The target is a DinB superfamily protein from Planctomycetaceae.

Target sequence: MTIQSKRDCLRHFLATLAYRGTNVLQDLPAELSTHRPAEVVRSPVEILNHVNGVLTYAVSFFEPLESTRPELADWETEVDRFFQVLTRLDLLLADDVPLNEVSEEQLLQGPLADAMLHLGQIGIFRRMGGSPVAAENYVLADIQIGKLRRPS

Starting binder sequence: GPAEMILYMFYTLFFDPDPPDYDVNDPKIREELESLNELGFDLYDAAEAGKSLEELKKIVEEYAKKYGYNEELLEFLKNGVESAMNQ

Predicted starting complex, target first:
């Protein structure tokens, strides 16, 4: 598999993160976003802040950053960060910016997979919090490279 | 099925491999985590045995009484069981 072929797969995975992220983040009730039912369970806003941290860590594989740990902000800000960092990663991949001493596989297996795991965690939180995401067959979803944020 | 969904939900939320920052040396935190692990397996076993939603909720209530789960956690757990059984 060529480097360009691997980057197309990664960009498609970013679009998948954006699509599935939209489904779990859009319409999450504001009061649920800060709900912490136990000390051992992050609230949705804390989970999303963590996702944004691991995606920002992924950006650092391409360019130096002063910090990959964004300060916890409100729900709407964390949602905006999510799509902003996905857009940044997509541009870095599309522009063939080289990775610093890591492979495309390491980008996928590390921070991108971790982000997907935590999006699933928000989905489970919504289900237990009484605001479940509707089931969808993602094989049939309209997911396309470069299609990251739905028009509002 | 329902039993597998219960374990999936429990481990996804309570036993994250990248957990939140809590004091692992706090004996109350450790007891709560241990009880949630035991609860998850007891609920799995009950669902596999064909127990009703009401029977599973009773198991949650017994754990809450024994280990001192607050009302927010108790309600969260009962909603999770109900969601898994009604899938």

Every structure and binding outcome described here is a computational prediction, not a measurement.

The template is the best binder so far, initially the starting sequence. Is swapping its residues with I29A+L33D a help, a hindrance, or neither for binding the target?

Prediction: A hindrance. Both positions lie in binder helix 2, where I29 rests against target E39 and L33 against target V40. A29 hardly reaches the target, while D33 puts a charge beside the nonpolar V40. Binder D26 also ends up near the like charge of target E39, and backbone hydrogen bonds to target R42 and R127 disappear. Poorer hydrophobic cover is a plausible cause. The template stays.

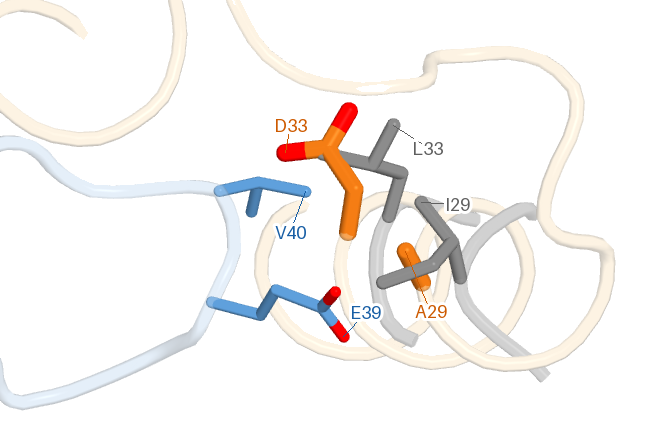
I29A+L33D beside target E39 and V40, with old side chains in gray, new ones in orange and target residues in blue. The close-ups each come from a single predicted structure, whose polar contacts are dashed; the description keeps to bonds found in a majority of the models.

Describe the change in predicted affinity resulting from P20Q+E72D.

Prediction: Affinity rises. In helix 4, the shorter D72 keeps the contact with target H35 and adds target P37. In the loop after helix 1, Q20 gives up proline's contacts with target V40 and R42, but its neighbors gain. Binder D18 trades a backbone hydrogen bond to target R42 for a salt bridge and bonds to target H118, while binder D21 pairs with target R36. Removing the rigid proline may let the loop settle, though neither swap is tested alone. This mutant becomes the template.

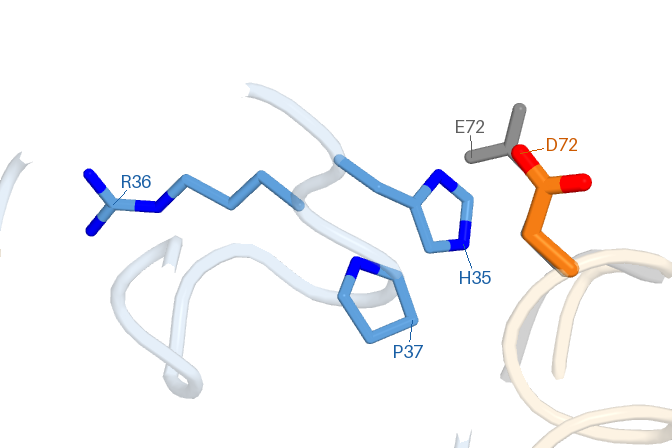
E72D with target H35, R36 and P37.

True or false: compared with the template, D21Q+L33P changes binding very little.

Prediction: False; binding deteriorates sharply, and no reliable complex emerges. Glutamine lacks the charge that binder D21 uses to pair with target R36. Proline replaces the leucine lying against target V40 and probably distorts helix 2. Either could be responsible, and neither is kept.

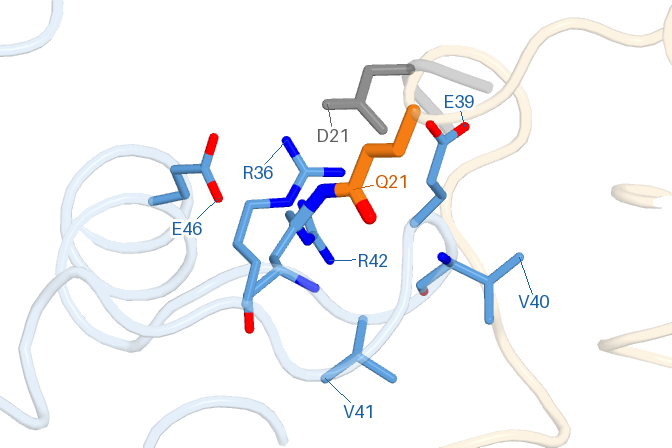
D21Q with target R36, E39, V40, V41, R42 and E46.

Statement: D18T+E32T would impair recognition of the target. True?

Prediction: Not true; recognition stays about steady. Binder D18 has a salt bridge to target R42 and hydrogen bonds to target H50 and H118, but sits near the negative target D114. Neutral T18 hydrogen-bonds to R42 and still leans on H50, so relief from repulsion may offset the lost bonds. Position 32 in helix 2 only grazes the target with either residue. The template is unchanged.

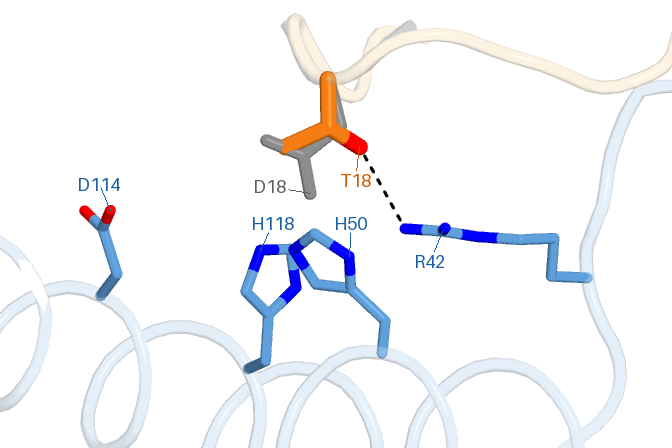
D18T among target R42, H50, D114 and H118.

What is your verdict on F10M+L13M+D18T: a help, a hindrance, or neither?

Prediction: A help. In helix 1, M13 keeps leucine's contacts with target I124, F125 and M128 and also reaches target Q121. A longer, flexible side chain seems well suited to this largely nonpolar patch. T18 makes the same trade as before, and position 10 has no lasting target contact with either residue. M13 is a tempting explanation, but it is not isolated. All three swaps enter the template.

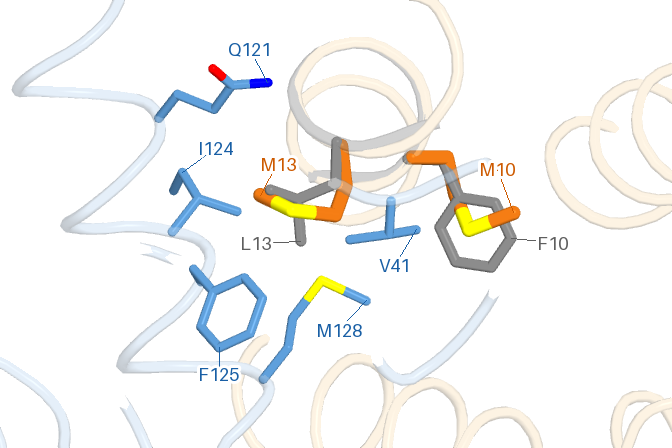
L13M+F10M with target V41, Q121, I124, F125 and M128.

How does predicted affinity respond to T12S+N79K?

Prediction: It falls steeply. In helix 1, S12 keeps the backbone hydrogen bond to target Q121 but, lacking threonine's methyl group, no longer nestles against Q121 and I124. In helix 4, N79 lies against target M128 and hydrogen-bonds to its backbone, whereas K79 merely skims target R127 through G130. Both swaps loosen a close fit, and both are discarded.

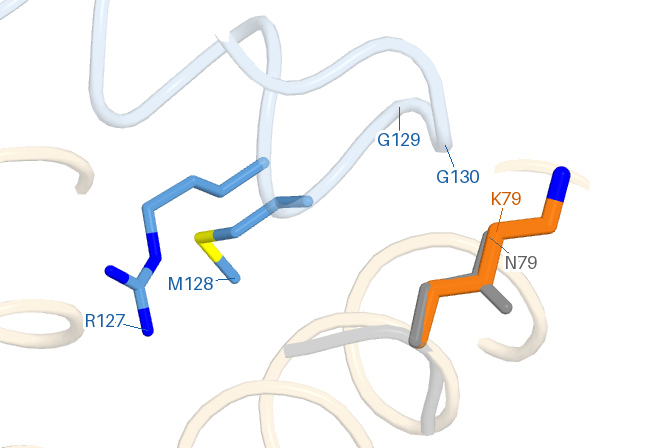
N79K beside target R127, M128, G129 and G130.

True or false: M13W+Q20S makes little difference to binding.

Prediction: False; binding deteriorates greatly, with no dependable placement of the binder. Binder Q20 only brushes target V40 and R42, so suspicion falls mainly on position 13. Tryptophan's rigid double ring may not fit where methionine lies among target Q121, I124, F125 and M128. The template stands.

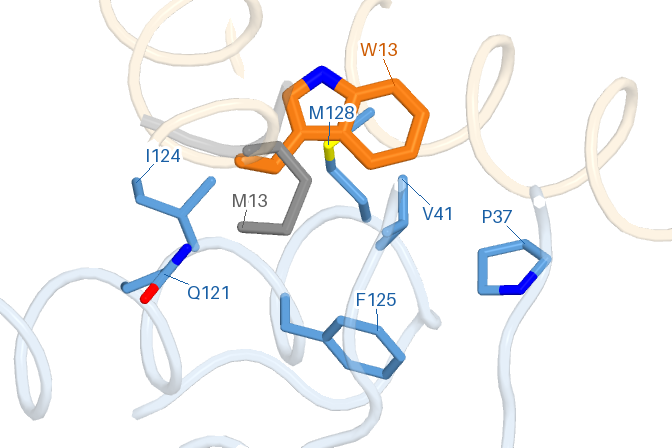
M13W with target P37, V41, Q121, I124, F125 and M128.

Statement: M13L+Q20E+S83V would impair recognition of the target. True?

Prediction: True, and severely. Returning to L13 gives up the contact with target Q121. In helix 4, V83 still touches target R127 but loses both the side-chain and backbone hydrogen bonding of serine. E20 forms a salt bridge with target R69, while binder D21 loses its own with target R36. The new ion pair apparently cannot cover these losses, and the mutant is set aside.

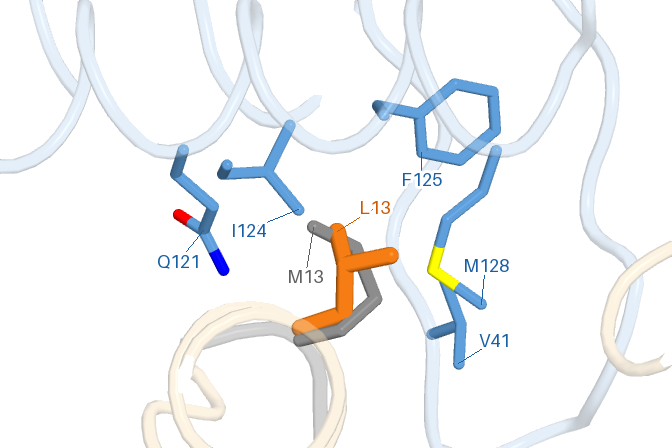
M13L with target V41, Q121, I124, F125 and M128.

Would you call P19L+D21H a help, a hindrance, or neither?

Prediction: A hindrance. Binder P19 scarcely meets target R42, whereas L19 lies against target L117, H118 and Q121 and makes a backbone hydrogen bond to Q121. H21 bonds to target R42 in place of the salt bridge to target R36. Meanwhile, binder D16 and T18 lose their hydrogen bonds to target Q121 and R42, respectively. The rearranged loop seems to give up more than it gains, so the template remains.

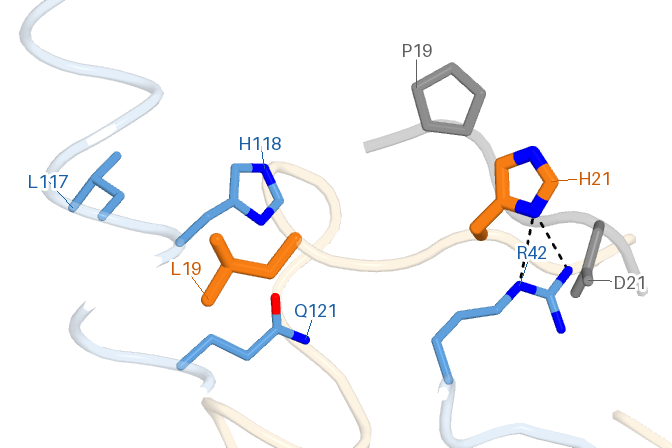
P19L+D21H with target R42, L117, H118 and Q121, the old binder laid onto the new pose.

Describe what T18I+D21V+I29Y does to predicted affinity.

Prediction: Affinity drops heavily, and the model finds no convincing complex. Isoleucine lacks the hydroxyl with which T18 can bond to target R42, and valine cannot pair with target R36. Tyrosine adds bulk where I29 meets target E39 and V40. Nonpolar loop residues probably suit this charged surface poorly, although the effects cannot be separated. None is retained.

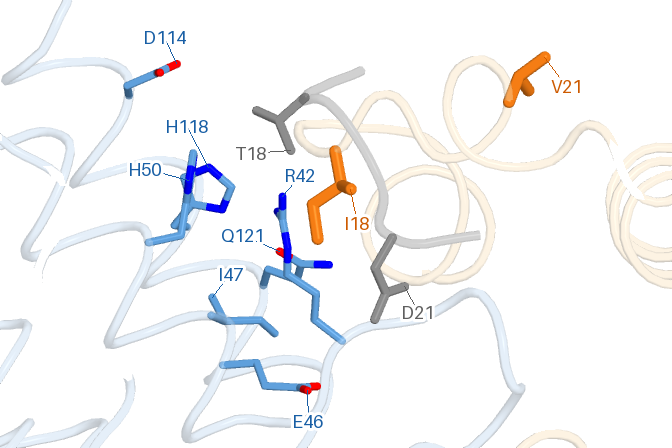
T18I+D21V with target R42, E46, I47, H50, D114, H118 and Q121.

True or false: M13H+D21W leaves binding much as it is in the template.

Prediction: False; binding deteriorates markedly. H13 touches target V41, Q121, I124 and F125 and hydrogen-bonds to the backbone of Q121 and F125, but loses target M128. W21 lies against target V40 and R42 and bonds to the backbone of target E39. These contacts look attractive, yet a polar ring in a greasy patch and the missing salt bridge to target R36 may outweigh them. The template is kept.

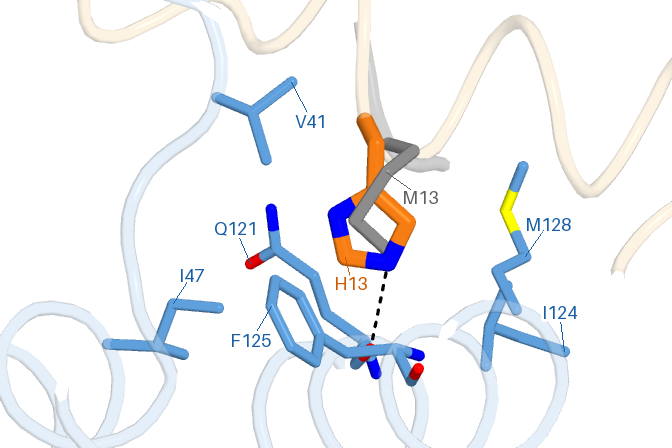
M13H with target V41, I47, Q121, I124, F125 and M128.

Statement: Y11D+N37D would impair recognition of the target. True?

Prediction: Not true; recognition improves. Neither binder position, 11 in helix 1 or 37 in helix 2, holds a steady contact with the target before or after, so contacts do not explain the gain. An indirect effect on the binder's fold or overall charge is possible. This mutant is the new template.

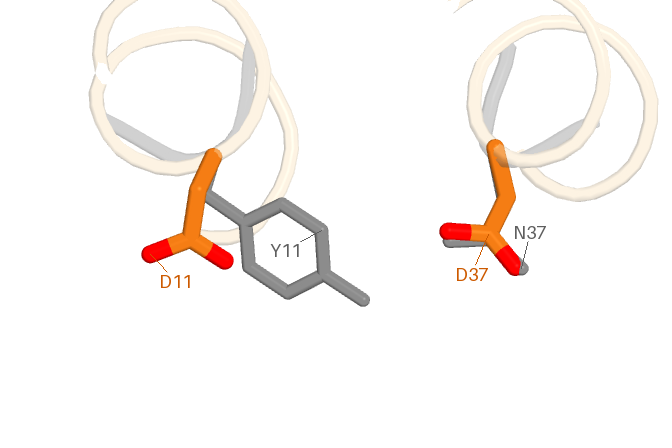
Y11D+N37D, with no target residue close enough to be drawn.

Could you give your verdict on Y22F+F76T: a help, a hindrance, or neither?

Prediction: A major hindrance, leaving no trustworthy bound structure. From helix 4, binder F76 spans target P37, V41, F125, M128 and G129, a surface that threonine is probably too small to cover. Y22F removes only the hydroxyl from a loop residue resting on target E39 and V40, which looks like the milder change. Both swaps are dropped.

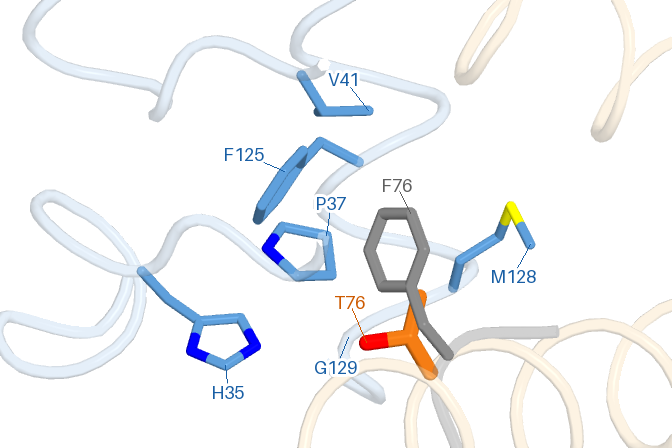
F76T with target H35, P37, V41, F125, M128 and G129.

What change in predicted affinity follows from Y8K+F76H?

Prediction: Affinity falls a long way, and the binder's position is uncertain. K8 puts a charged chain in helix 1 where tyrosine covers target I124. H76 keeps a ring, but one smaller and more polar than phenylalanine's, facing target F125 and M128. Both swaps plausibly weaken hydrophobic contact, and the template is unaltered.

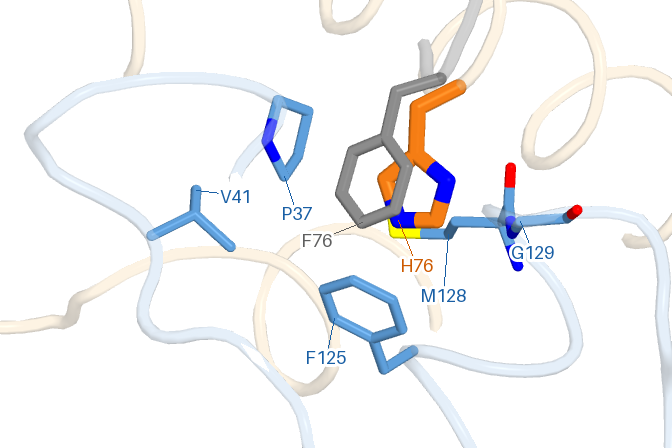
F76H with target P37, V41, F125, M128 and G129, the mutant laid onto the earlier design's pose.

True or false: Q20D+S83V changes binding very little.

Prediction: False; binding deteriorates badly. D20 gains a salt bridge to target R42, but binder T18 loses its hydrogen bond to that arginine and binder D16 loses its bond to target Q121. V83 again touches target R127 without hydrogen bonding. Both mutants carrying S83V also have an acid at position 20, so the loss of serine cannot be blamed alone. Neither swap goes forward.

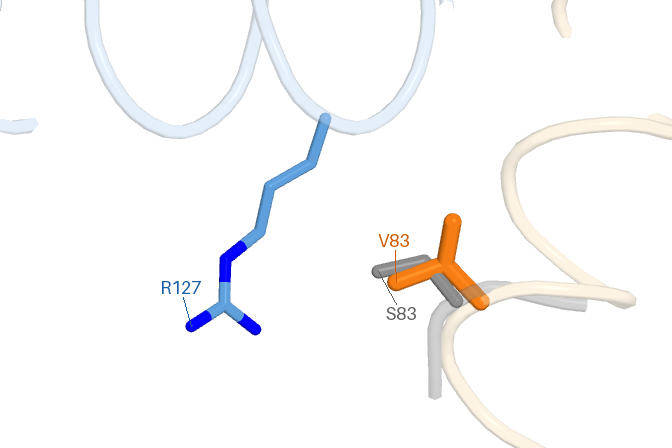
S83V beside target R127.

Statement: N79F+A84D would impair recognition of the target. True?

Prediction: True, recognition suffers greatly, and no credible complex is obtained. Phenylalanine cannot replace the side-chain hydrogen bond from binder N79 to the backbone of target M128, and it may crowd the site. A84 in helix 4 is only just within reach of target R127. An aspartate there might pair with the arginine, but nothing shows that it does. The template holds.

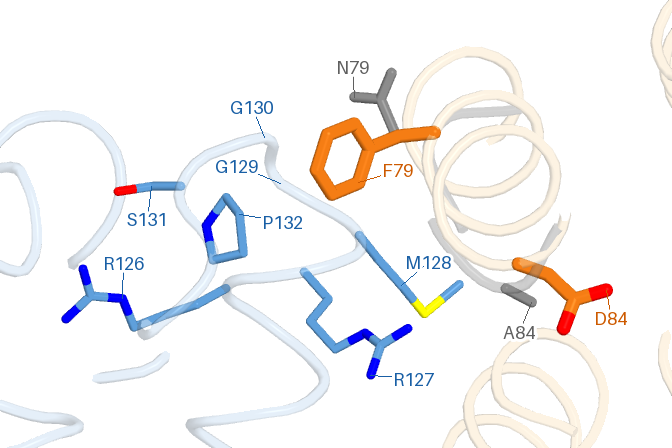
N79F+A84D with target R126 through P132, the mutant laid onto the earlier design's pose.

Is Y22L+L33Q+F76H a help, a hindrance, or neither?

Prediction: A large hindrance, with no well-defined binding mode. Binder Y22 and L33 both cover target V40, and the swaps make the first smaller and the second polar. H76 again brings a polar ring to the patch around target F125 and M128. Weaker nonpolar contact at both sites is a reasonable inference. The mutant is not adopted.

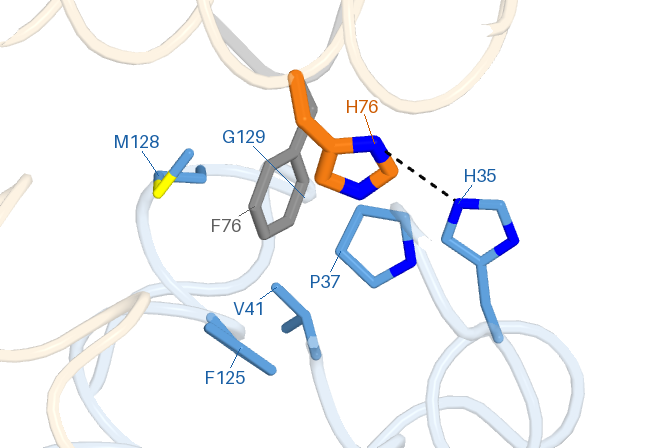
F76H with target H35, P37, V41, F125, M128 and G129.

Describe the effect of D21E+F76L on predicted affinity.

Prediction: Affinity falls substantially, although both swaps are conservative. E21 keeps the negative charge but loses the salt bridge to target R36, suggesting that length matters too. L76 still touches target P37 and M128 but no longer reaches V41, F125 or G129, so being hydrophobic may not be enough. Binder D16, T18 and N79 also lose contacts with target H118, H50 and M128, respectively. The template stays.

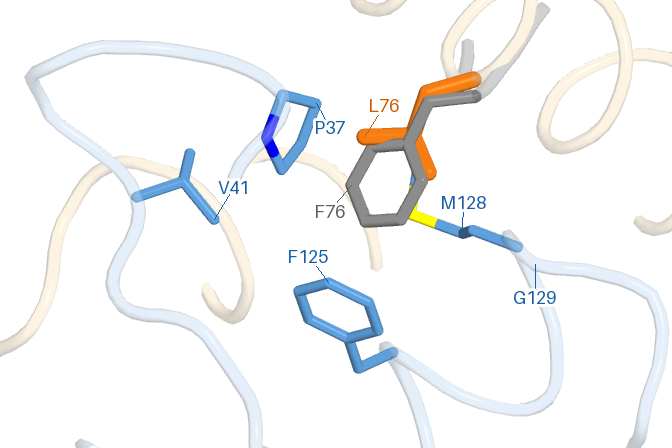
F76L with target P37, V41, F125, M128 and G129.

The best design overall carries F10M+Y11D+L13M+D18T+P20Q+N37D+E72D. It is predicted to bind far better than the starting binder, and its interface is modelled with confidence.

Final binder sequence: GPAEMILYMMDTMFFDPTPQDYDVNDPKIREELESLDELGFDLYDAAEAGKSLEELKKIVEEYAKKYGYNEDLLEFLKNGVESAMNQ

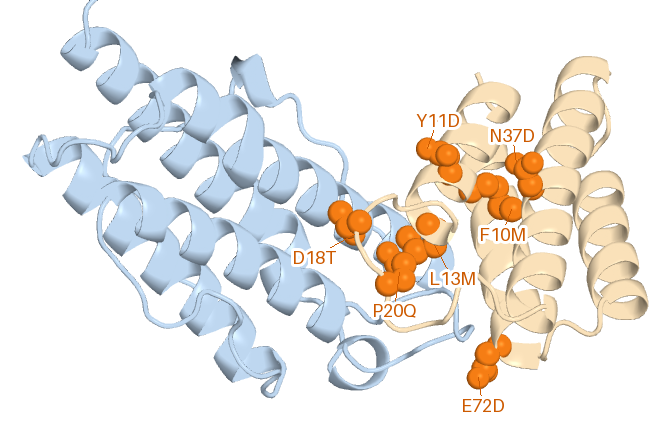
The final complex, with the target in pale blue, the binder in pale orange and side chains that differ from the start as orange spheres.

Because the swaps come in groups, the preferences at single positions are inferences. The predictions favor a hydrophobic core, with flexible M13 and aromatic F76 covering target V41, F125 and M128. Binder Y8, M9 and T12 lie against target I124, while Y22, I29 and L33 cover target V40.

Around that core, they favor compact polar side chains. In the binder's loop, D16 pairs with target R42 and bonds to target H118 and Q121, T18 bonds to R42 without placing a charge near target D114, and D21 pairs with target R36. In helix 4, D72 meets target H35 and P37, N79 bonds to the backbone of target M128, and S83 bonds to target R127.

The predictions argue against smaller or polar replacements for F76, rings at position 13, polar residues or proline at 33, and replacing D21, N79 or S83. A new salt bridge or extra contact is not expected to help when it comes at the cost of these established interactions.